# Side-chain replacements in a nanobody against a Sporomusa CAP domain

The nanobody covers a surface of the Sporomusa CAP domain-containing protein made of exposed strands, neighbouring helices and loops. CDR3 runs along a strand edge among aromatic side chains and histidines, while CDR2 lies over an adjacent patch that includes a serine- and glycine-rich turn. All structures and outcomes here are computed, and none has been confirmed by experiment.

Target sequence: MNKDRADNGLTALKSNVQLTKLAEDYAQDMIKRGYFSHYNPEGLSPFQRMNNAGITYKTAGENLAINTSVAAAEKAFMNSSGHRANILNSTYTDVGVGVVRSPGGSVYVVQEFISK

Starting nanobody sequence: QVQLVESGGGLVQPGGSLRLSCAASGSISSDNLMGWYRQAPGKQRELVAHILGNGNADYADSVKGRFTISRDNAKNTVYLQMNSLKPEDTAVYYCNERPASRSLRKPGEDEDDYSWGQGTQVTVSS

The two are predicted to dock like this:
């Protein structure tokens, strides 16, 4: 992620502990309750989940992937215009990344982005 | 666009088995996630199982050990083998095809476009 930003003339995103916990918890929840969506079964968006966790931000975004490996997920993100736009958004300052492997062997990857 | 056609539903007694099939056609991504969902009357549609192109599969807890998802990439077909069926498995079963990655950038932004079949009824009753 930050290598891709550097290759595009952008500053590195700061690893954020609150966003990382949010991302890991969401990846685990998607596996545990069996869903793959920006909205959890209660209908909460990533923005509402951030708000509930007391995270403040000006703008925010989320990328989700299920893939065979973290490297494969990152490559797929960079090949998709919507996901790439989150990674290369110059206004974002902070990121949290959650990676959880499912019982079926897939990795669930969650990226949470904010600007402060 | 992707077109999805489900088949194999029906009426079965508790403890019985059914095998659902979903044939996909059209503009199918090689990096897709194919899955089975179900919706009982008055309930929200829920994931039953989904499978990556390499065969890695995940299951809802309620069906683990009883259901098996598989796919034949050459035929663009996904299968759901349902064993030890229970009355609570009664639902319309929908096939789904989607990208294995998603993004959201703003509140109210809706980028994801999912392909759904018309559904096939599974009824488990004495």
């Amino acid at each position: 992620m930050n290598k891709d930003r550097a290759d595009n003339g952008l500053t590195a995103l700061k690893s954020n502990v609150q966003l990382t916990k949010l991302a890991e918890d969401y990846a685990q929840d998607m596996i545990k309750r069996g869903y793959f969506s920006h909205y959890n079964p209660e209908g909460l968006s990533p923005f509402q989940r951030m708000n509930n966790a007391g995270i403040t931000y000006k703008t925010a975004g989320e990328n989700l992937a299920i893939n065979t490996s973290v490297a494969a997920a990152e490559k797929a993100f960079m090949n998709s215009s919507g996901h790439r736009a989150n990674i290369l958004n110059s206004t974002y300052t902070d990121v949290g990344v959650g990676v959880v492997r499912s019982p079926g062997g897939s990795v669930y990857v969650v990226q949470e982005f904010i600007s402060k | 666009q992707v077109q999805l056609v489900e088949s194999g539903g029906g009426l079965v007694q508790p403890g019985g088995s059914l095998r659902l099939s979903c044939a996909a056609s059209g503009s199918i991504s090689s990096d897709n996630l194919m899955g089975w969902y179900r919706q009982a009357p008055g309930k929200q549609r829920e994931l039953v199982a989904h499978i990556l192109g390499n065969g890695n599969a995940d299951y809802a807890d309620s069906v683990k050990g009883r259901f098996t998802i598989s796919r034949d990439n050459a035929k663009n077909t996904v299968y759901l083998q349902m064993n030890s069926l229970k009355p609570e498995d009664t639902a319309v079963y929908y096939c789904n095809e989607r990208p294995a990655s998603r993004s959201l950038r703003k509140p109210g932004e809706d980028e994801d476009d999912y392909s759904w079949g018309q559904g096939t009824q599974v009824t488990v009753s004495s």

Numbering is sequential along each chain and follows no antibody scheme. Residues belong to the binder unless assigned to the target. Each design derives from, and is compared with, the working design, which is the best one so far.

Design 1. N56D/R105K replaces CDR2 N56, which hydrogen-bonds to the backbone of target G105, and CDR3 R105, which rests on target N86. Against the working design, this variant loses on predicted affinity. Neither new side chain makes firm contact, and these losses probably outweigh a new bond from S103 to the backbone of target G82.

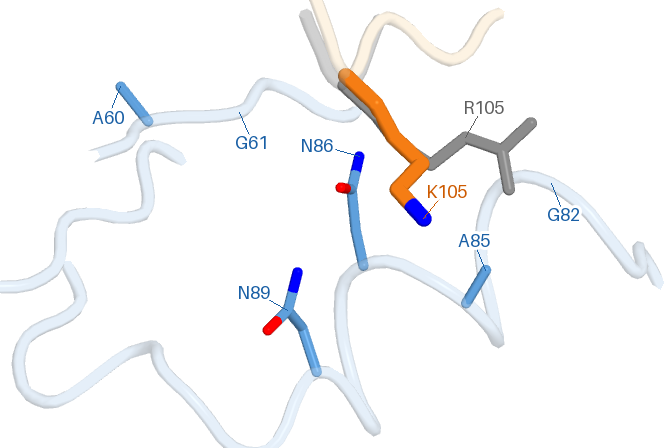
R105K near target G82, A85 and N86, with the old side chain gray, the new one orange and target residues blue. Dashes in these pictures mark polar contacts in a single prediction; some don't hold up in repeat predictions, and the text doesn't count them.

Design 2. H50F/A100L/S101M alters CDR2 H50, which hydrogen-bonds to target Y108, and two CDR3 residues: A100 pairs backbone to backbone with target I66, and S101 lies against target A65, F77 and H83. After these replacements, the binder is predicted to hold the target more loosely. M101 additionally reaches target A76, but phenylalanine cannot reproduce the histidine's bond, and D58 also loses its bond to target Y108. The loss of this polar pairing may explain the decline.

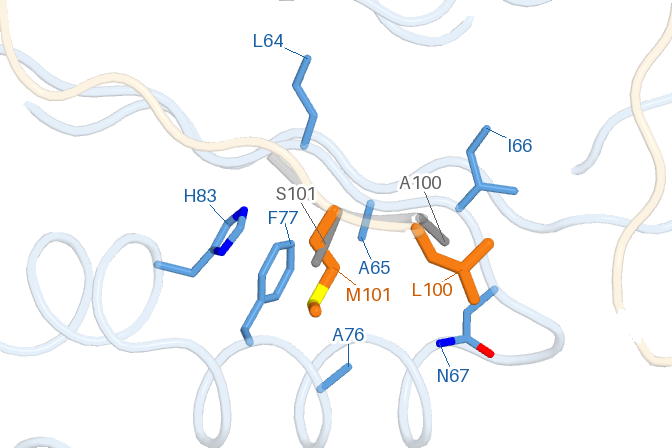
S101M and A100L with target A65, I66, A76, F77 and H83.

Design 3. L33D/A100S changes CDR1 L33, which contacts target F36, and A100, the backbone partner of target I66. Carrying this pair, the binder is expected to bind worse than the working design. S100 keeps the pairing, but D33 leaves target F36, and the bonds from R98 to that residue's backbone and from D58 to target Y108 disappear. A carboxylate is probably ill suited to this nonpolar spot.

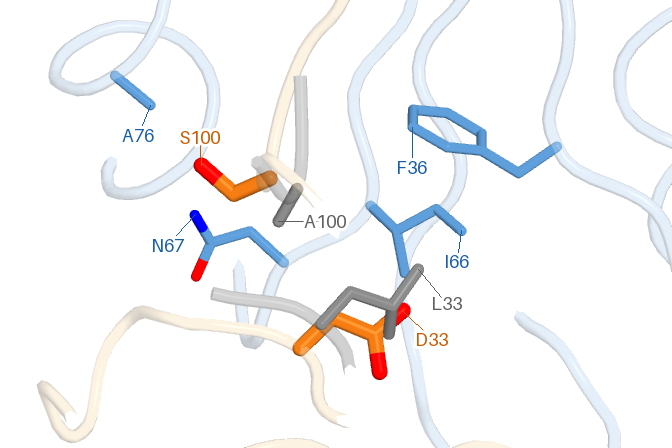
A100S and L33D with target F36, I66 and N67.

Design 4. A100S/S101N/S103A involves the residues beside target I66 and F77, plus S103, whose backbone bonds to target H38 and H83. The set appears to have no effect on predicted binding. S100 and N101 add hydrogen bonds to target I66 and H83, respectively, while R105 loses target N86. A103 retains the backbone bonds, so the serine hydroxyl seems dispensable there.

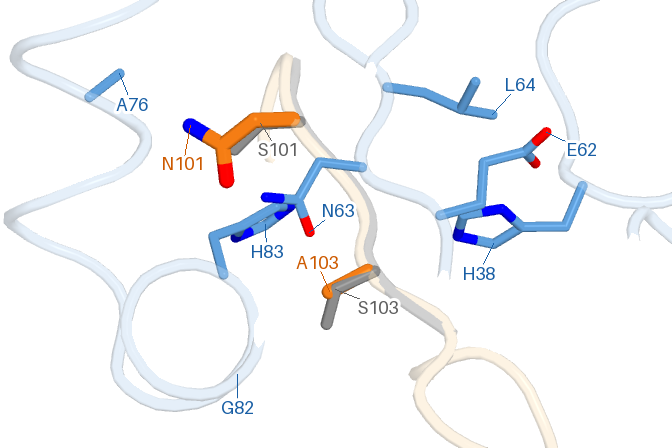
S103A and S101N with target H38, G82 and H83.

Design 5. D31S/L104M replaces CDR1 D31, which has no stable contact, and CDR3 L104, which sits against target H38, P46 and F47. The variant ties with the working design on predicted affinity. S31 remains unengaged, while M104 adds contact with target Y39 and a backbone bond to target N86. This site seems to accept either hydrophobic side chain, and the starting sequence remains the working design.

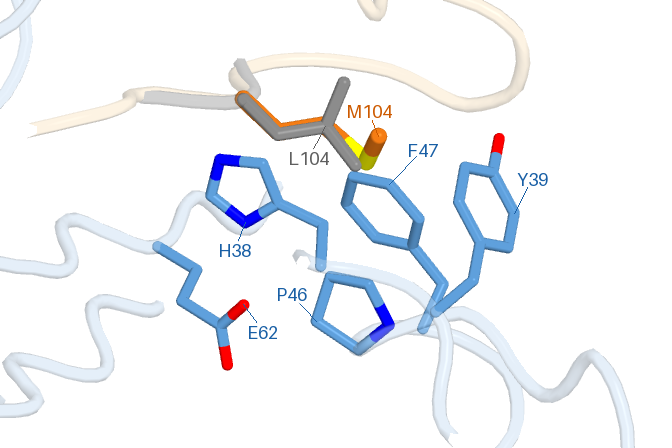
L104M with target H38, Y39, P46 and F47.

Design 6. L52T/A57N changes two CDR2 residues: L52 lies on target I66 and N67, and A57 only grazes target G104. The modelled hold on the target becomes far looser. T52 scarcely reaches target I66, N57 gains nothing, and L33 loses target F36. Lost nonpolar packing at 52 is a plausible cause, although the replacements are not separated.

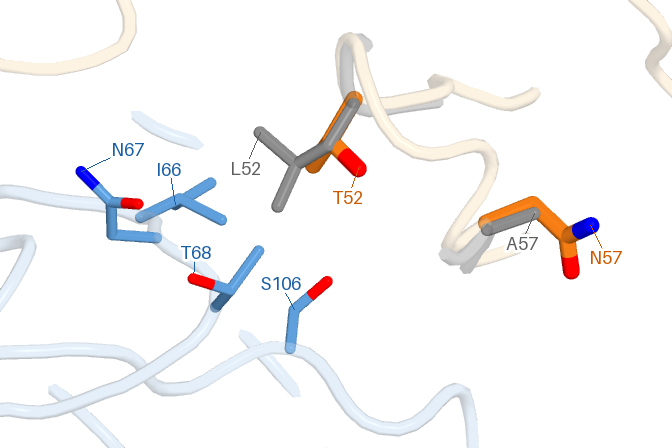
L52T and A57N with target I66, N67, T68 and S106.

Design 7. N56L/L104M/R105D alters the residues that touch target G105, the target H38/P46/F47 cluster and target N86, respectively. With these replacements, the binder is predicted to bind better, and all three enter the working design. L56 settles on target T68 and S106, M104 again reaches target Y39, and D105 makes only glancing contact. E109 and E111 gain hydrogen bonds to target Y39 and S37, and D58 trades target Y108 for target S106. Since L104M accompanies a tie in design 5, the gain more likely involves 56, 105 or the combination.

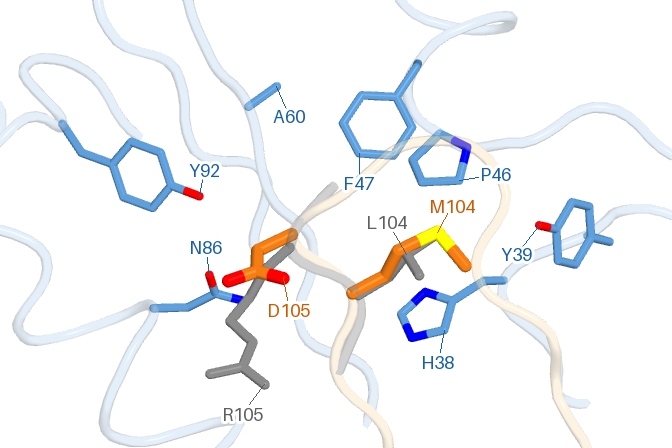
L104M and R105D with target H38, Y39, P46, F47 and N86.

Design 8. D58N/M104L/D105L replaces CDR2 D58, which bonds to target S102, G104 and S106, along with M104 beside target Y39 and the loosely engaged D105. The set appears to impair predicted binding severely. N58 keeps the same bonds, L104 loses target Y39, and L105 meets target G82. These modest changes do not explain so large a decline, though the removal of two negative charges may matter.

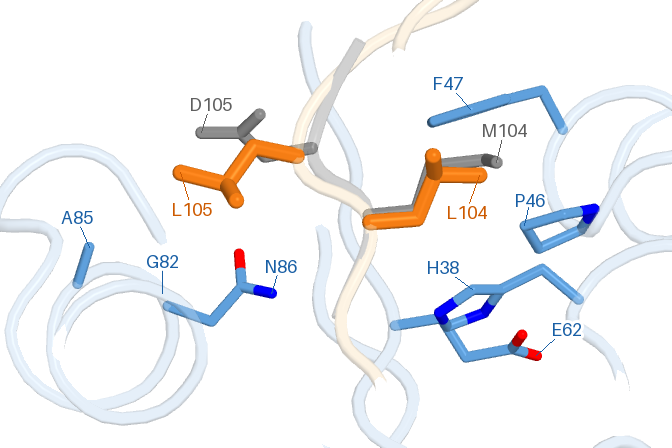
M104L and D105L with target H38, P46, F47 and G82.

Design 9. A100S/S101I/R102Y changes the CDR3 stretch in which A100 pairs with target I66, S101 faces target A65, F77 and H83, and R102 lies on target F36 and H38. This variant wins on predicted affinity and becomes the working design. The backbone bonds persist, I101 extends to target A76, and Y102 adds packing against target L64. Fuller nonpolar contact may help, but M101 also reaches target A76 in the unsuccessful design 2, so that contact is no guarantee.

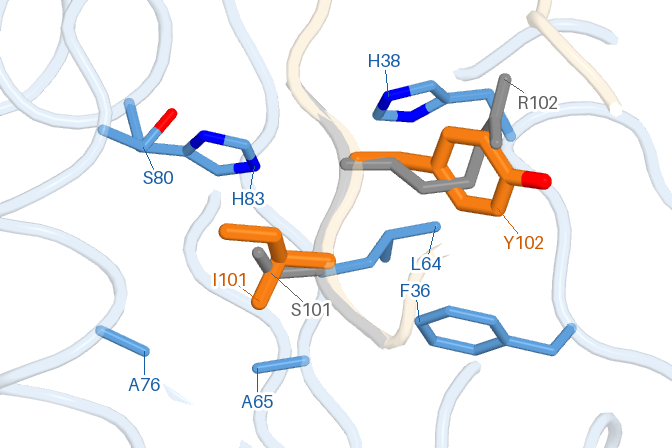
R102Y and S101I with target F36, H38, L64, A65, A76 and H83.

Design 10. L33I/N54S/Y102R alters L33, now only brushing target F36 and I66, CDR2 N54 on target T68, and Y102 on target F36, H38 and L64. The binder is predicted to hold on about as tightly as the working design, which is retained. I33 contacts target I66, S54 largely withdraws from target T68, and R102 keeps the tyrosine's contacts. Arginine's long, flat-tipped side chain can apparently cover the same surface as the ring.

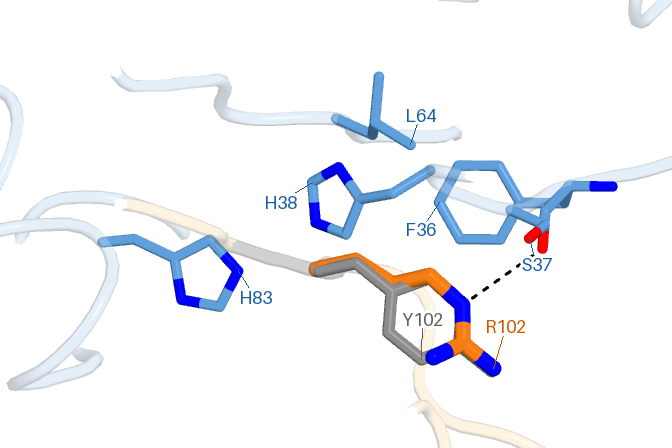
Y102R with target F36, H38, L64 and H83.

Design 11. N54A/R98Q replaces N54, which touches target T68, and CDR3 R98, which hydrogen-bonds to the backbone of target F36. Carrying both, the binder is expected to bind better, and the pair is carried forward. A54 has little contact, Q98 preserves the bond, L33 regains target F36, and Y102 reaches target S37. A smaller, neutral donor at 98 may let its neighbours settle closer, although N54A could also contribute.

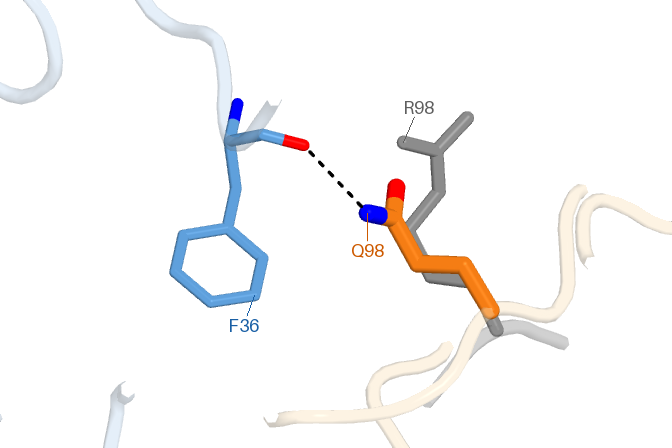
R98Q beside target F36.

Design 12. S100M/I101L/Y102S changes the backbone partner of target I66, the isoleucine against target A76 and F77, and the tyrosine across target F36, S37, H38 and L64. These replacements appear to impair predicted binding. M100 adds packing on target I66 and N67, and L101 keeps the isoleucine's partners. Serine at 102 bonds to target H38 but uncovers target F36, S37 and L64, while M104 loses backbone bonds to target H38 and N86. The serine is probably too small for this surface.

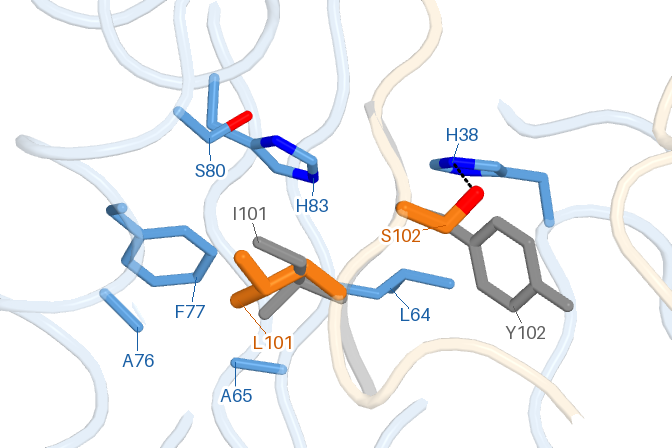
Y102S and I101L with target H38, L64, A76, F77 and H83.

Design 13. L52M/Y102P/S103D alters L52 on target I66 and N67, Y102, whose backbone pairs with target L64, and S103, whose backbone bonds to target H38 and H83. The variant loses heavily on predicted affinity. M52 keeps its partners, but P102 lacks the amide hydrogen for strand pairing and loses the bond to target L64. D103 forfeits its bonds, and M104 no longer pairs with target E62. Disruption of the CDR3 backbone arrangement is the likely cause.

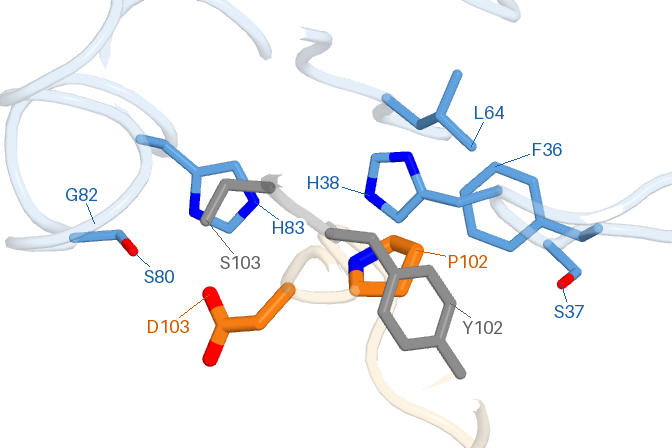
Y102P and S103D with target F36, H38, L64 and H83.

Design 14. I101G/P107I replaces I101, seated among target A65, A76, F77 and H83, and CDR3 P107, which rests on target F47. Afterwards, the modelled grip on the target is much looser. Both positions lose their packing, Q98 loses its bond, and Y102 slips from target S37 and L64. An emptied pocket and a more flexible loop could both contribute.

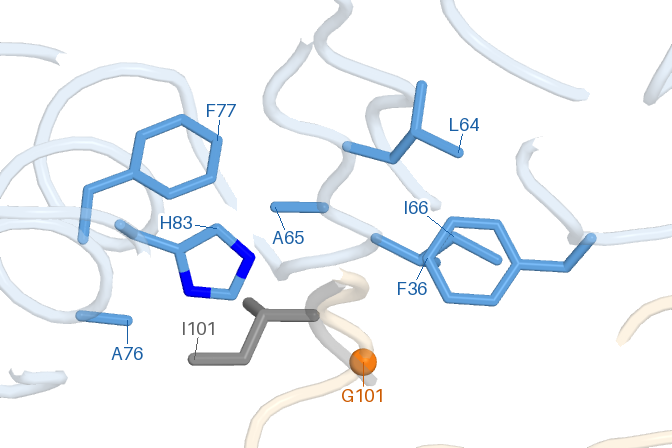
I101G with target A65, A76, F77 and H83.

Design 15. D58E/S100H/E109I changes D58, bonded to target S102 and G104, S100, paired with target I66, and CDR3 E109, whose backbone bonds to target Y39. This binder is predicted to bind worse than the working design. E58 gains bonds to target S106 and H100 keeps the pairing, but I109 disengages and E111 loses its bonds to target S37 and H38. Loosening of this acidic end of CDR3 may outweigh the CDR2 gains.

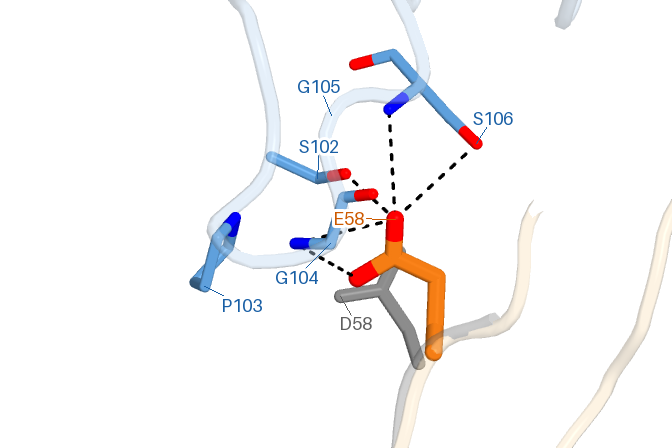
D58E with target S102, G104, G105 and S106.

Design 16. L52V/Y102F trims L52, on target I66 and N67, and removes the hydroxyl from Y102, on target F36, S37, H38 and L64. The pair appears to impair predicted binding greatly. V52 keeps its partners, F102 loses target S37, Q98 loses its bond to target F36, and E111 leaves target Y39. These shifts explain the size of the decline only in part, and neither replacement is tested alone.

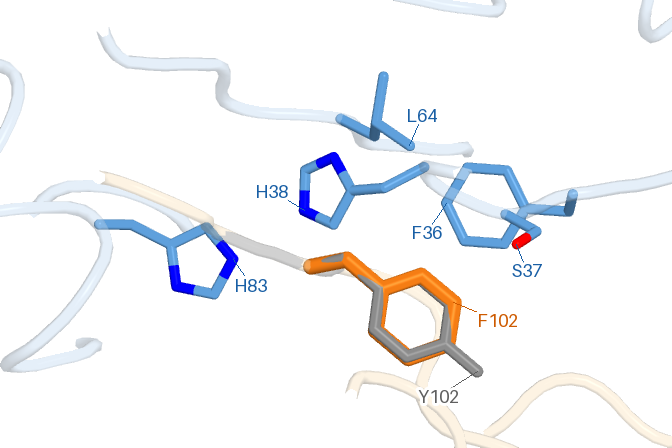
Y102F with target F36, S37, H38 and L64.

The best design overall is design 11, which carries N54A/N56L/R98Q/A100S/S101I/R102Y/L104M/R105D. Its predicted binding is far better than that of the starting nanobody, and its interface is modelled with confidence.

Final nanobody sequence: QVQLVESGGGLVQPGGSLRLSCAASGSISSDNLMGWYRQAPGKQRELVAHILGAGLADYADSVKGRFTISRDNAKNTVYLQMNSLKPEDTAVYYCNEQPSIYSMDKPGEDEDDYSWGQGTQVTVSS

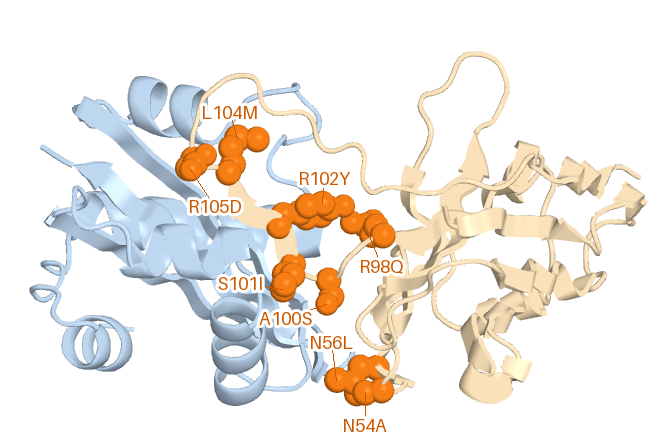
The final complex, with the target pale blue, the binder pale orange and side chains that differ from the start as orange spheres.

The predictions favor a CDR3 whose backbone at 100, 102 and 104 pairs with target I66, L64 and E62, with 103 bonded to target H38 and H83. Because replacements come in groups, the side-chain preferences are inferences. They point to small residues at 100 and 103, isoleucine at 101 against target A76 and F77, tyrosine or arginine at 102 across target F36 and H38, and methionine or possibly leucine at 104 beside target P46 and F47. Glutamine suits 98, proline at 107 covers target F47, and the best design has acidic residues at 105, 109 and 111.

Outside CDR3, the predictions favor a nonpolar residue at 33, histidine at 50 facing target Y108, leucine at 52 and 56 over target I66 to T68, and aspartate at 58. Every design that replaces L52 is predicted to be far worse, even when its contacts survive. Other choices to avoid, each seen only in designs with weaker predicted binding, are aspartate at 33, 56 or 103, a bulky residue at 100, glycine at 101, and serine, proline or phenylalanine at 102.